Scientist: How does a small helical binder grip a surface that mixes hydrophobic side chains with polar groups needing hydrogen-bond partners? This site spans strands, loops and a helix of a DUF2380 domain-containing protein from Aureimonas.

The target: MSLRLLALPLILAALFGTEATAEPRLAVMPFDYVDTSGEPVDQSADHARRMGLFRETLQGALGAEGKVEAVELPCTRDGCTPANSRPLDLLDSARSVSADFIVLGAVQKMSTLISSGWVNVIDVDRGQVALARKLSFRGDNDEAFRRAAGFAADDIVRNLPAVAGSGAAK

The starting minibinder: SKEEEKKLWKELFKVMQELFQKPELWFFMQEIWQMLHSGKPGEYEEEYKKMLEEHPEHKELIKKAYELAKKINKA

Backbone model:
Amino acid sequence: MSLRLLALPLILAALFGTEATAEPRLAVMPFDYVDTSGEPVDQSADHARRMGLFRETLQGALGAEGKVEAVELPCTRDGCTPANSRPLDLLDSARSVSADFIVLGAVQKMSTLISSGWVNVIDVDRGQVALARKLSFRGDNDEAFRRAAGFAADDIVRNLPAVAGSGAAK
Amino acid sequence: SKEEEKKLWKELFKVMQELFQKPELWFFMQEIWQMLHSGKPGEYEEEYKKMLEEHPEHKELIKKAYELAKKINKA
């Protein structure tokens, strides 16, 4: 009736189990965008393009200092964002690429030139927020979105506890 | 009006910033965000009640977020 099937994987894991110093692996997903500026012109195509630029810049900047590995969070549908994703599906997607964290958030256009946003870094193992940061920037153009993404990346690297141990390499 | 909606979104953003500080509430925050964009408030009422029961220490924040989301969706 019953088979015993336990031994082989545990032996292999024991031989390779010292990875406590491995760089954190962050899976970056597309951010949401909400335009509440009240401007009468439909700018949704421009903002969608800039959110793509934002994600590319954020992912590239996170990886640039060699303190984290940044990868894309896999999507099971076109245009996956926090707004259309269930939390359990996000965690499963992150596990499929062996990510330790998910980077997600949203940007809201508050007025013609002012944007606000939030950035969360989710601990995949705990299913909890590991870092919550506020984003605020001026300018509705490509350069402003690049700078905002670069700032967000720097802010994550400085403040995420798993990474903030950069002083541990003293 | 646009001014009323803008005020509601600003208020919700502040409440979401407080929810972010409670690491155990990420599932609820994520569900509220989905409700704002793709769901109707009535479809989330059971999850809302469950969250209130599981996290009585955060009851006021949970209620505030849900009520703001309902107002924005005009449900």
């Amino acid at each position: 009736m019953s088979l015993r099937l336990l031994a082989l994987p545990l032996i292999l894991a024991a031989l390779f189990g010292t990875e406590a110093t491995a760089e954190p692996r962050l899976a970056v997903m597309p951010f949401d965008y909400v335009d509440t500026s009240g401007e009468p012109v439909d700018q949704s195509a421009d903002h969608a393009r800039r959110m793509g630029l934002f994600r590319e810049t954020l992912q590239g900047a996170l990886g640039a200092e060699g303190k984290v590995e940044a990868v894309e969070l896999p999507c099971t549908r076109d245009g996956c964002t926090p707004a259309n994703s269930r939390p359990l599906d996000l965690l499963d997607s992150a596990r499929s690429v062996s990510a330790d964290f998910i980077v997600l958030g949203a940007v809201q256009k508050m007025s013609t030139l002012i944007s606000s946003g939030w950035v969360n870094v989710i601990d995949v193992d705990r299913g909890q927020v590991a870092l919550a940061r506020k984003l605020s920037f001026r300018g509705d153009n490509d350069e402003a979105f690049r700078r905002a993404a670069g700032f967000a990346a720097d802010d994550i690297v400085r403040n995420l506890p798993a990474v903030a141990g950069s002083g541990a390499a003293k | 009006s646009k001014e009323e909606e803008k005020k509601l979104w600003k208020e919700l953003f502040k409440v979401m910033q407080e929810l972010f500080q409670k690491p155990e509430l990420w599932f609820f925050m994520q569900e509220i965000w989905q409700m704002l964009h793709s769901g109707k408030p009535g479809e989330y009422e059971e999850e809302y009640k469950k969250m209130l029961e599981e996290h009585p220490e955060h009851k006021e924040l949970i209620k505030k977020a849900y009520e703001l989301a309902k107002k924005i969706n005009k449900a």

Colleague: We can compare each variant with the incumbent, the best design so far, and carry edits forward only when they beat it. All structures and binding effects here are computed, not observed.

Scientist: Judge F13T+W26D+M29F: does binding drop?

Colleague: Yes, predicted binding drops, with no reliable pose. Binder F13 lies against target Q108, G117 and W118, and binder W26 against a hydrophobic patch including P87, L91, I122 and V129. Binder M29 only grazes target N120. Losing those rings probably hurts, but the edits aren't separated.

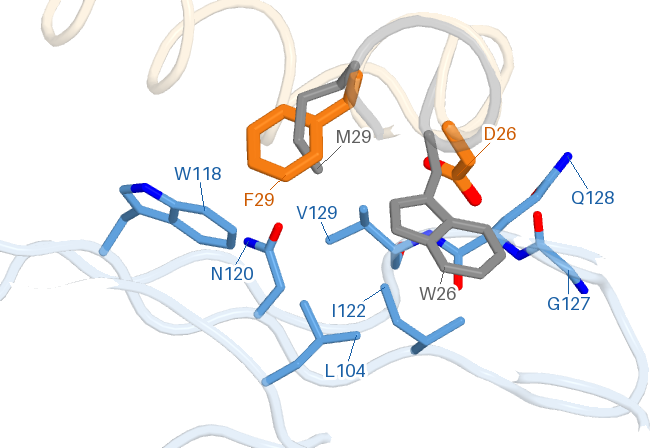
W26D+M29F laid onto the incumbent's pose near target N120, I122 and V129, with old side chains gray, new ones orange and target residues blue. In every panel, a dashed line is a polar contact in that particular model; the text goes by what most predictions agree on, which may be fewer bonds.

Scientist: Does F27W lose affinity?

Colleague: No, predicted affinity is preserved. Either ring covers target P87, L88 and L91, so the larger one seems to add little, and binder P23 loses contact with target Q128. The incumbent stays.

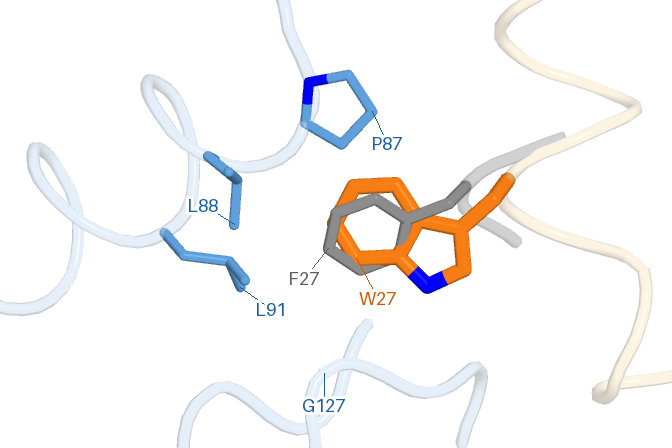
F27W beside target P87, L88 and L91.

Scientist: W9K: keep or toss?

Colleague: Toss; modelled binding worsens. W9, on the binder's first helix, rests on target V34 and T36. The variant can't be placed reliably, but a flexible, charged lysine is probably a poor cover for their methyl groups.

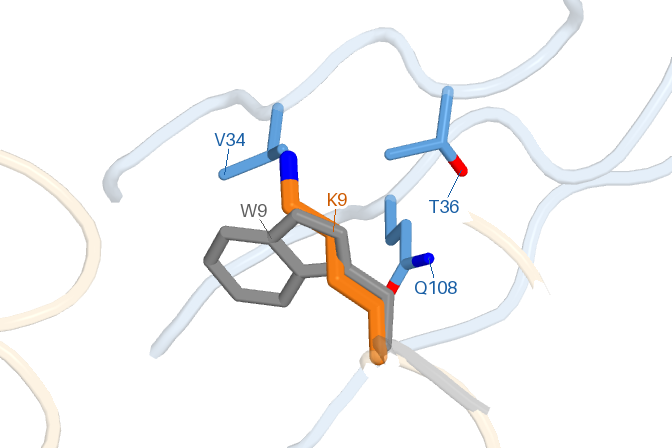
W9K laid onto the incumbent's pose near target V34, T36 and Q108.

Scientist: Tighter or looser after L19G+F27I+P41A?

Colleague: Much tighter by prediction, making this the incumbent. Binder positions 19 and 41 have no steady target contact before or after, and I27 retains only target P87. Binder Q21 and W26 gain hydrogen bonds to the backbones of target A132 and G127, respectively, while binder Q30 loses one to target P82. The binder may seat differently, but no single edit can be credited.

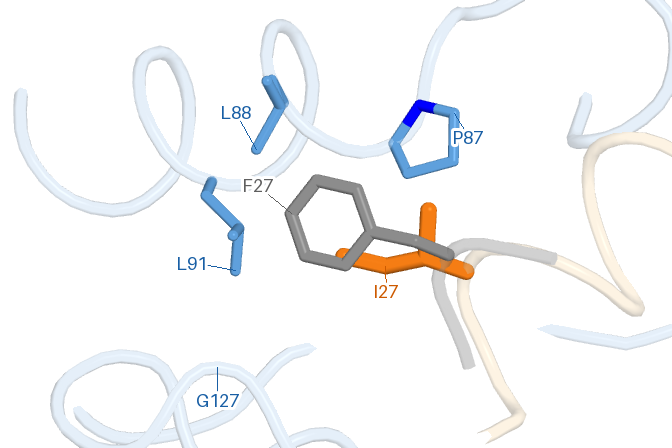
F27I beside target P87, L88 and L91.

Scientist: Say we put L61I into the binder. Gain, loss or no real change?

Colleague: No real change is predicted, so it isn't kept. Neither side chain, on the binder's fourth helix, steadily touches the target.

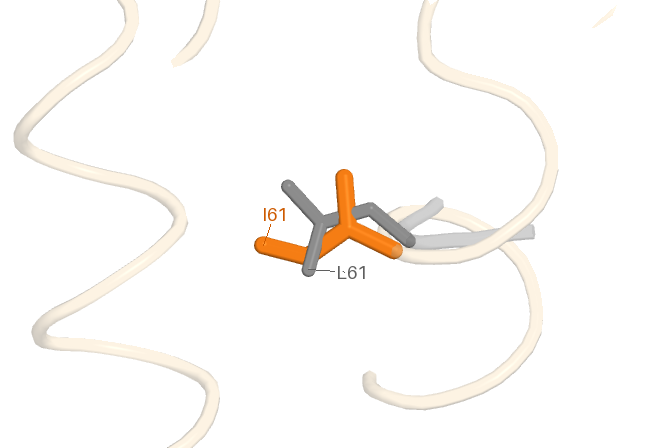
L61I, with no target residue close enough to draw.

Scientist: Judge F20Y: does binding drop?

Colleague: No, predicted binding holds steady. Both rings lie against target W118 and N120, so the hydroxyl seems merely tolerated. Binder K6 gains a hydrogen bond to the target's backbone and binder Q34 loses one. The incumbent keeps F20.

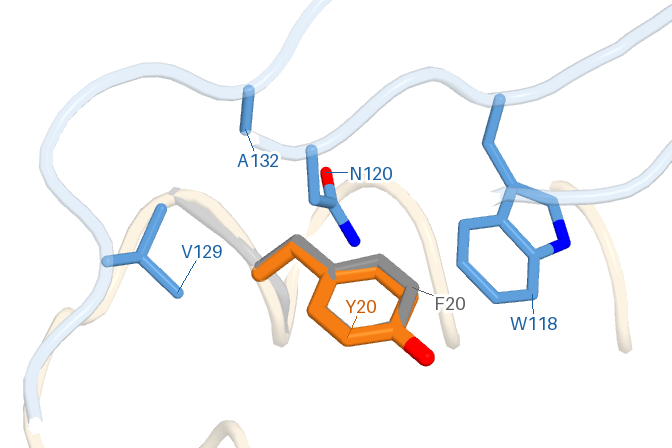
F20Y beside target W118 and N120.

Scientist: Does Q17F lose affinity?

Colleague: No, it gains predicted affinity and becomes the incumbent. The glutamine touches only target K134, whereas phenylalanine spans A132, R133 and K134. A ring can lie along a strand and the hydrocarbon stems of charged side chains, which may explain the gain.

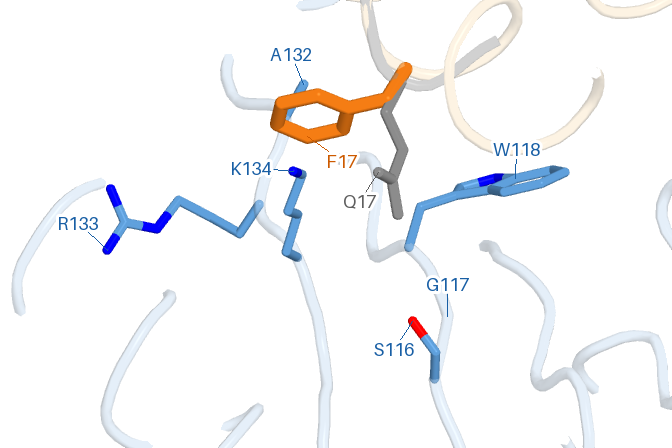
Q17F beside target A132, R133 and K134.

Scientist: P23V+W33E+Q34W: keep or toss?

Colleague: Toss; predicted binding worsens sharply, with no dependable pose. Binder W33 hydrogen-bonds to target D32 and nestles among V34, P82, A83, A106 and W118. Glutamate would remove that donor and bring like charges together. Binder P23's contact with target Q128 and binder Q34's bond to the target S85 backbone are also at stake, so the cause is uncertain.

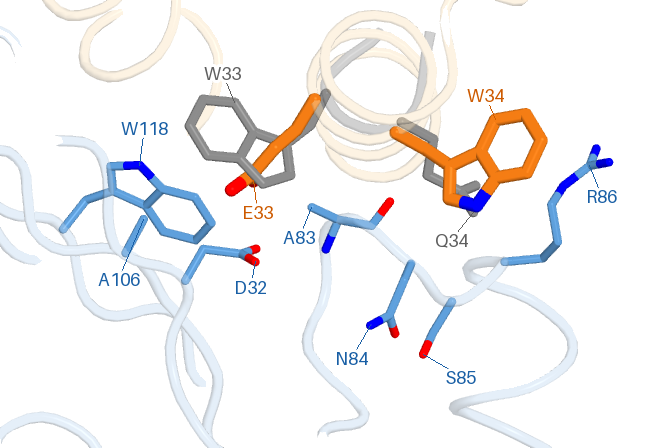
W33E+Q34W near target D32, S85 and W118.

Scientist: Tighter or looser after K6R+W26Q+W33L?

Colleague: Far looser, as modelled, and the placement is uncertain. Binder K6 only skims the target, so I suspect the tryptophan edits. Glutamine is polar for the patch around target L91 and I122, and leucine's side chain cannot hydrogen-bond to target D32.

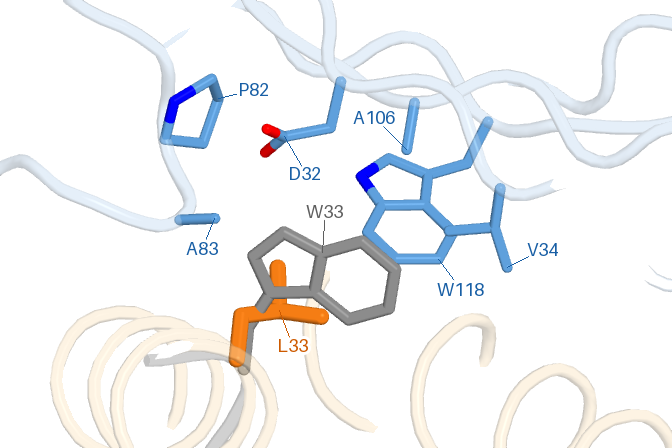
W33L laid onto the incumbent's pose near target D32, V34 and W118.

Scientist: Suppose the binder carries W26L+W33H+Q34S. Gain, loss or no real change?

Colleague: A large predicted loss, again without a trustworthy pose. Leucine stays hydrophobic, and histidine and serine can still hydrogen-bond, but each is smaller than what it replaces. Similar chemistry may be insufficient without the reach.

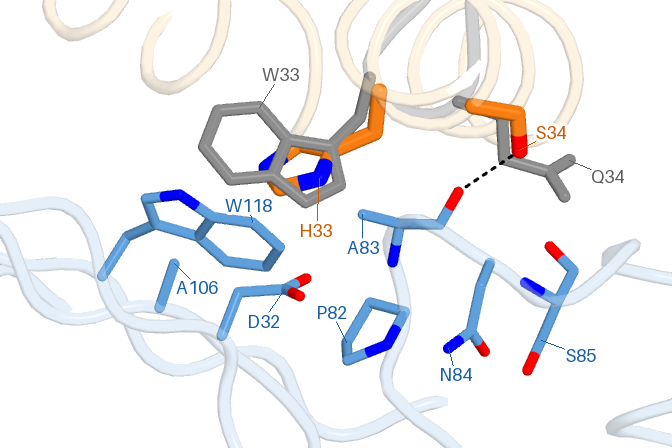
W33H+Q34S near target D32, A83 and S85.

Scientist: Judge F20I: does binding drop?

Colleague: Yes, it drops in the prediction. Isoleucine retains target W118 and N120 and adds A132, so lost neighbours don't explain it. Since tyrosine is tolerated, a flat ring may fit better than a branched chain.

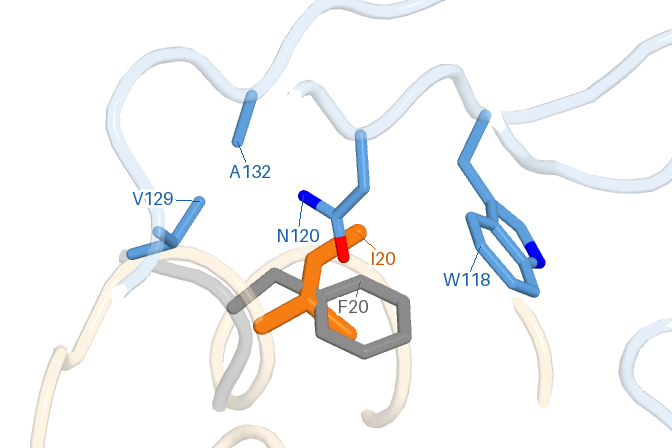
F20I beside target W118, N120 and A132.

Scientist: Does K10L+Q21L+P23L lose affinity?

Colleague: Yes, much predicted affinity is lost. Binder position 10 still touches target M110, position 21 still grazes target A132, and position 23 shifts from target Q128 to V129. Such small changes don't account for the loss.

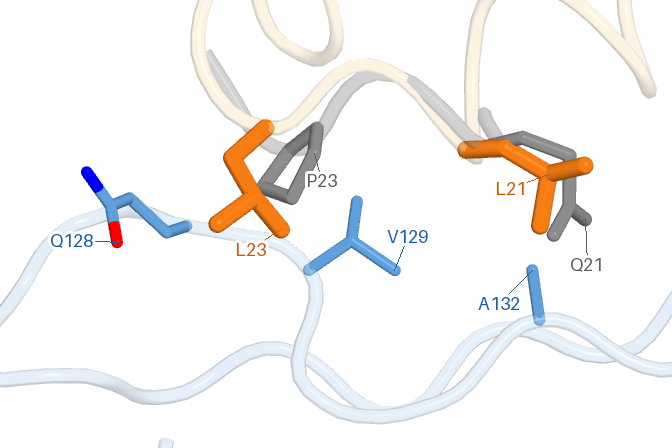
Q21L+P23L beside target Q128, V129 and A132.

Scientist: F20N+Q21I+P23S: keep or toss?

Colleague: Toss; computed binding worsens. Binder N20 hydrogen-bonds to target N120 but loses W118. Binder I21 settles on target A132, binder S23 shifts to target V129, and binder F13 gains target A106 and V107. The new contacts may not repay the lost ring or proline.

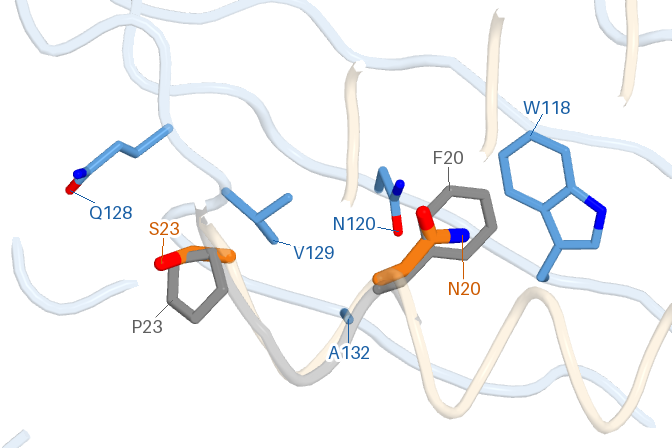
F20N+P23S beside target W118, N120 and V129.

Scientist: Tighter or looser after W26E?

Colleague: Far looser by prediction, with no reliable pose. This round isolates binder W26, which in the incumbent covers target P87, L91, I122, G127 and V129. Glutamate offers less surface, and burying its charge there is probably costly.

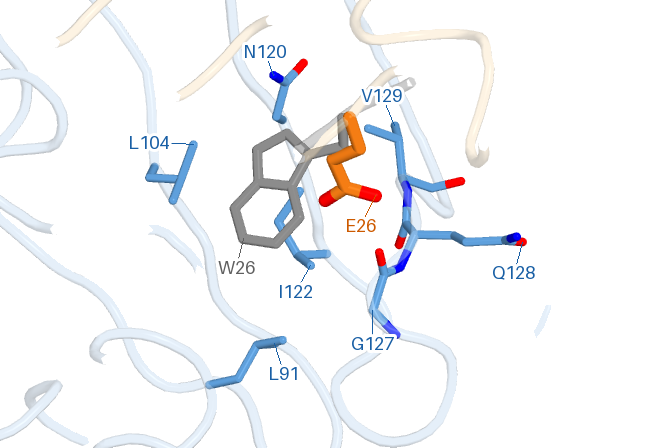
W26E laid onto the incumbent's pose near target L91, I122 and V129.

Scientist: Say we introduce F13L+F17M+F20D. Gain, loss or no real change?

Colleague: A predicted loss. Binder L13 only brushes target Q108 and W118. Binder M17 touches target W118 and K134 but gives up A132 and R133. Binder D20 trades the ring's packing for a hydrogen bond to target N120. Thinner coverage of the strands is a plausible cause.

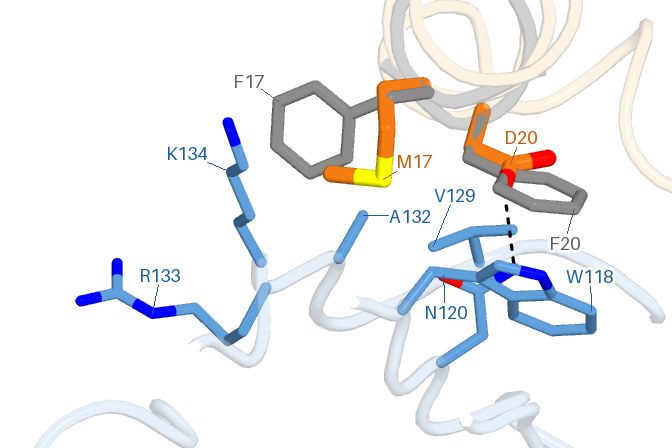
F17M+F20D beside target W118, N120 and K134.

Scientist: Judge W9Y+F20A+W26I: does binding drop?

Colleague: Yes, predicted binding drops steeply, leaving the pose unresolved. The edits shrink the side chains covering target V34, W118 and I122, respectively. None adds charge, which suggests that size and shape matter in themselves.

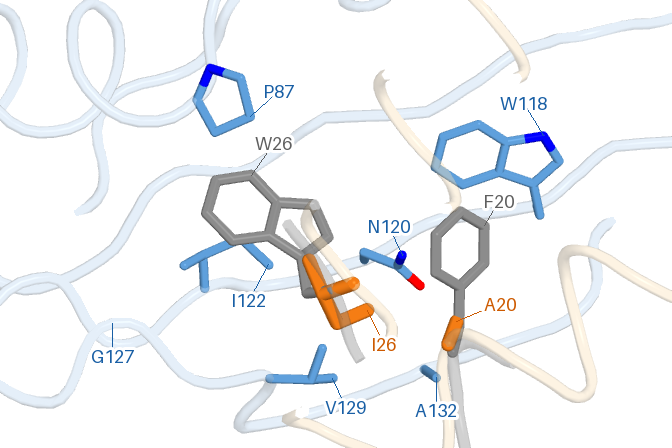
F20A+W26I laid onto the incumbent's pose near target P87, W118 and I122.

Scientist: Does F28P lose affinity?

Colleague: No, predicted affinity rises greatly, and this becomes the incumbent. Neither residue steadily touches the target, yet binder F13 now also reaches target V34, A106 and V107. Proline often disrupts helices, and here it may reshape the binder's second helix for a better fit, though the contacts don't establish that.

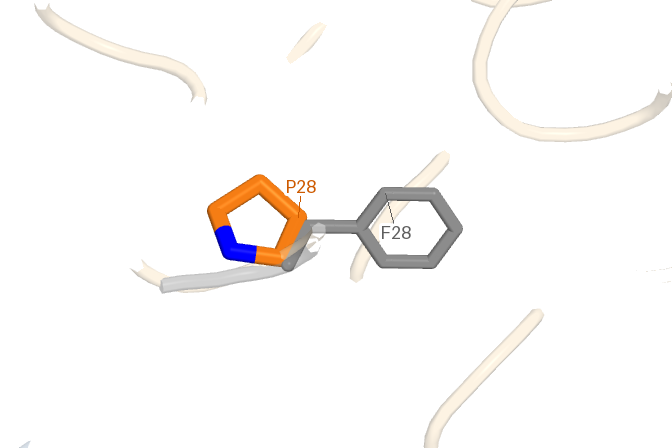
F28P, with no target residue close enough to draw.

Scientist: F13L: keep or toss?

Colleague: Toss; modelled binding worsens. Phenylalanine covers target V34, A106, V107, Q108, G117 and W118, whereas leucine just skims Q108, S116 and W118. Binder M16 and F17 also lose target W118. Leucine seems too small to fill this space.

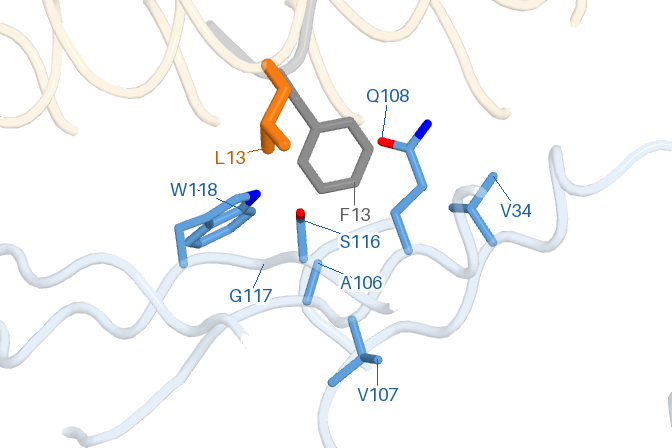
F13L beside target V34, A106, Q108 and W118.

Scientist: Which design ranks highest overall?

Colleague: The one carrying Q17F+L19G+F27I+F28P+P41A, predicted to bind far better than the start, with a confidently modelled interface.

Its sequence: SKEEEKKLWKELFKVMFEGFQKPELWIPMQEIWQMLHSGKAGEYEEEYKKMLEEHPEHKELIKKAYELAKKINKA

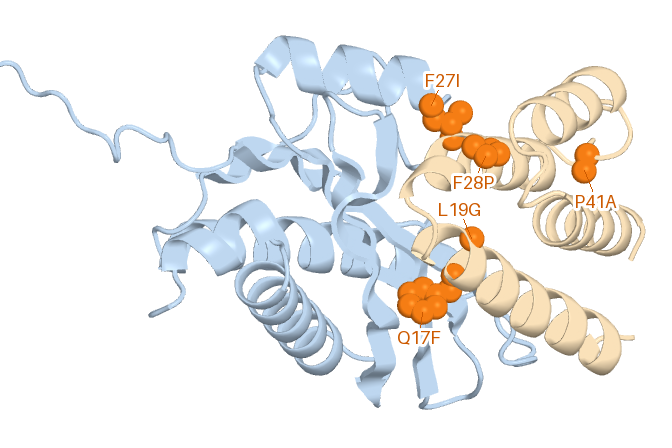
The final complex, target pale blue and binder pale orange, with side chains that differ from the start as orange spheres.

Scientist: So what does this target want from a binder?

Colleague: The predictions favor broad aromatic side chains. On the binder's first helix, that means W9 against target V34 and T36, phenylalanines at 13 and 17 around target W118, and phenylalanine or tyrosine at 20. On the second, it means W26 on the target's hydrophobic patch and W33 pairing burial with a hydrogen bond to target D32, although W33 is only ever edited alongside other positions. Binder Q30 supplies hydrogen bonds to the target's loop backbone.

They also favor binder P28 and, as a group, G19, I27 and A41, despite little direct contact. They disfavor charge at binder positions 9 and 26, aliphatic replacements at 13 and 20, and combinations that trade a ring's packing for a hydrogen bond.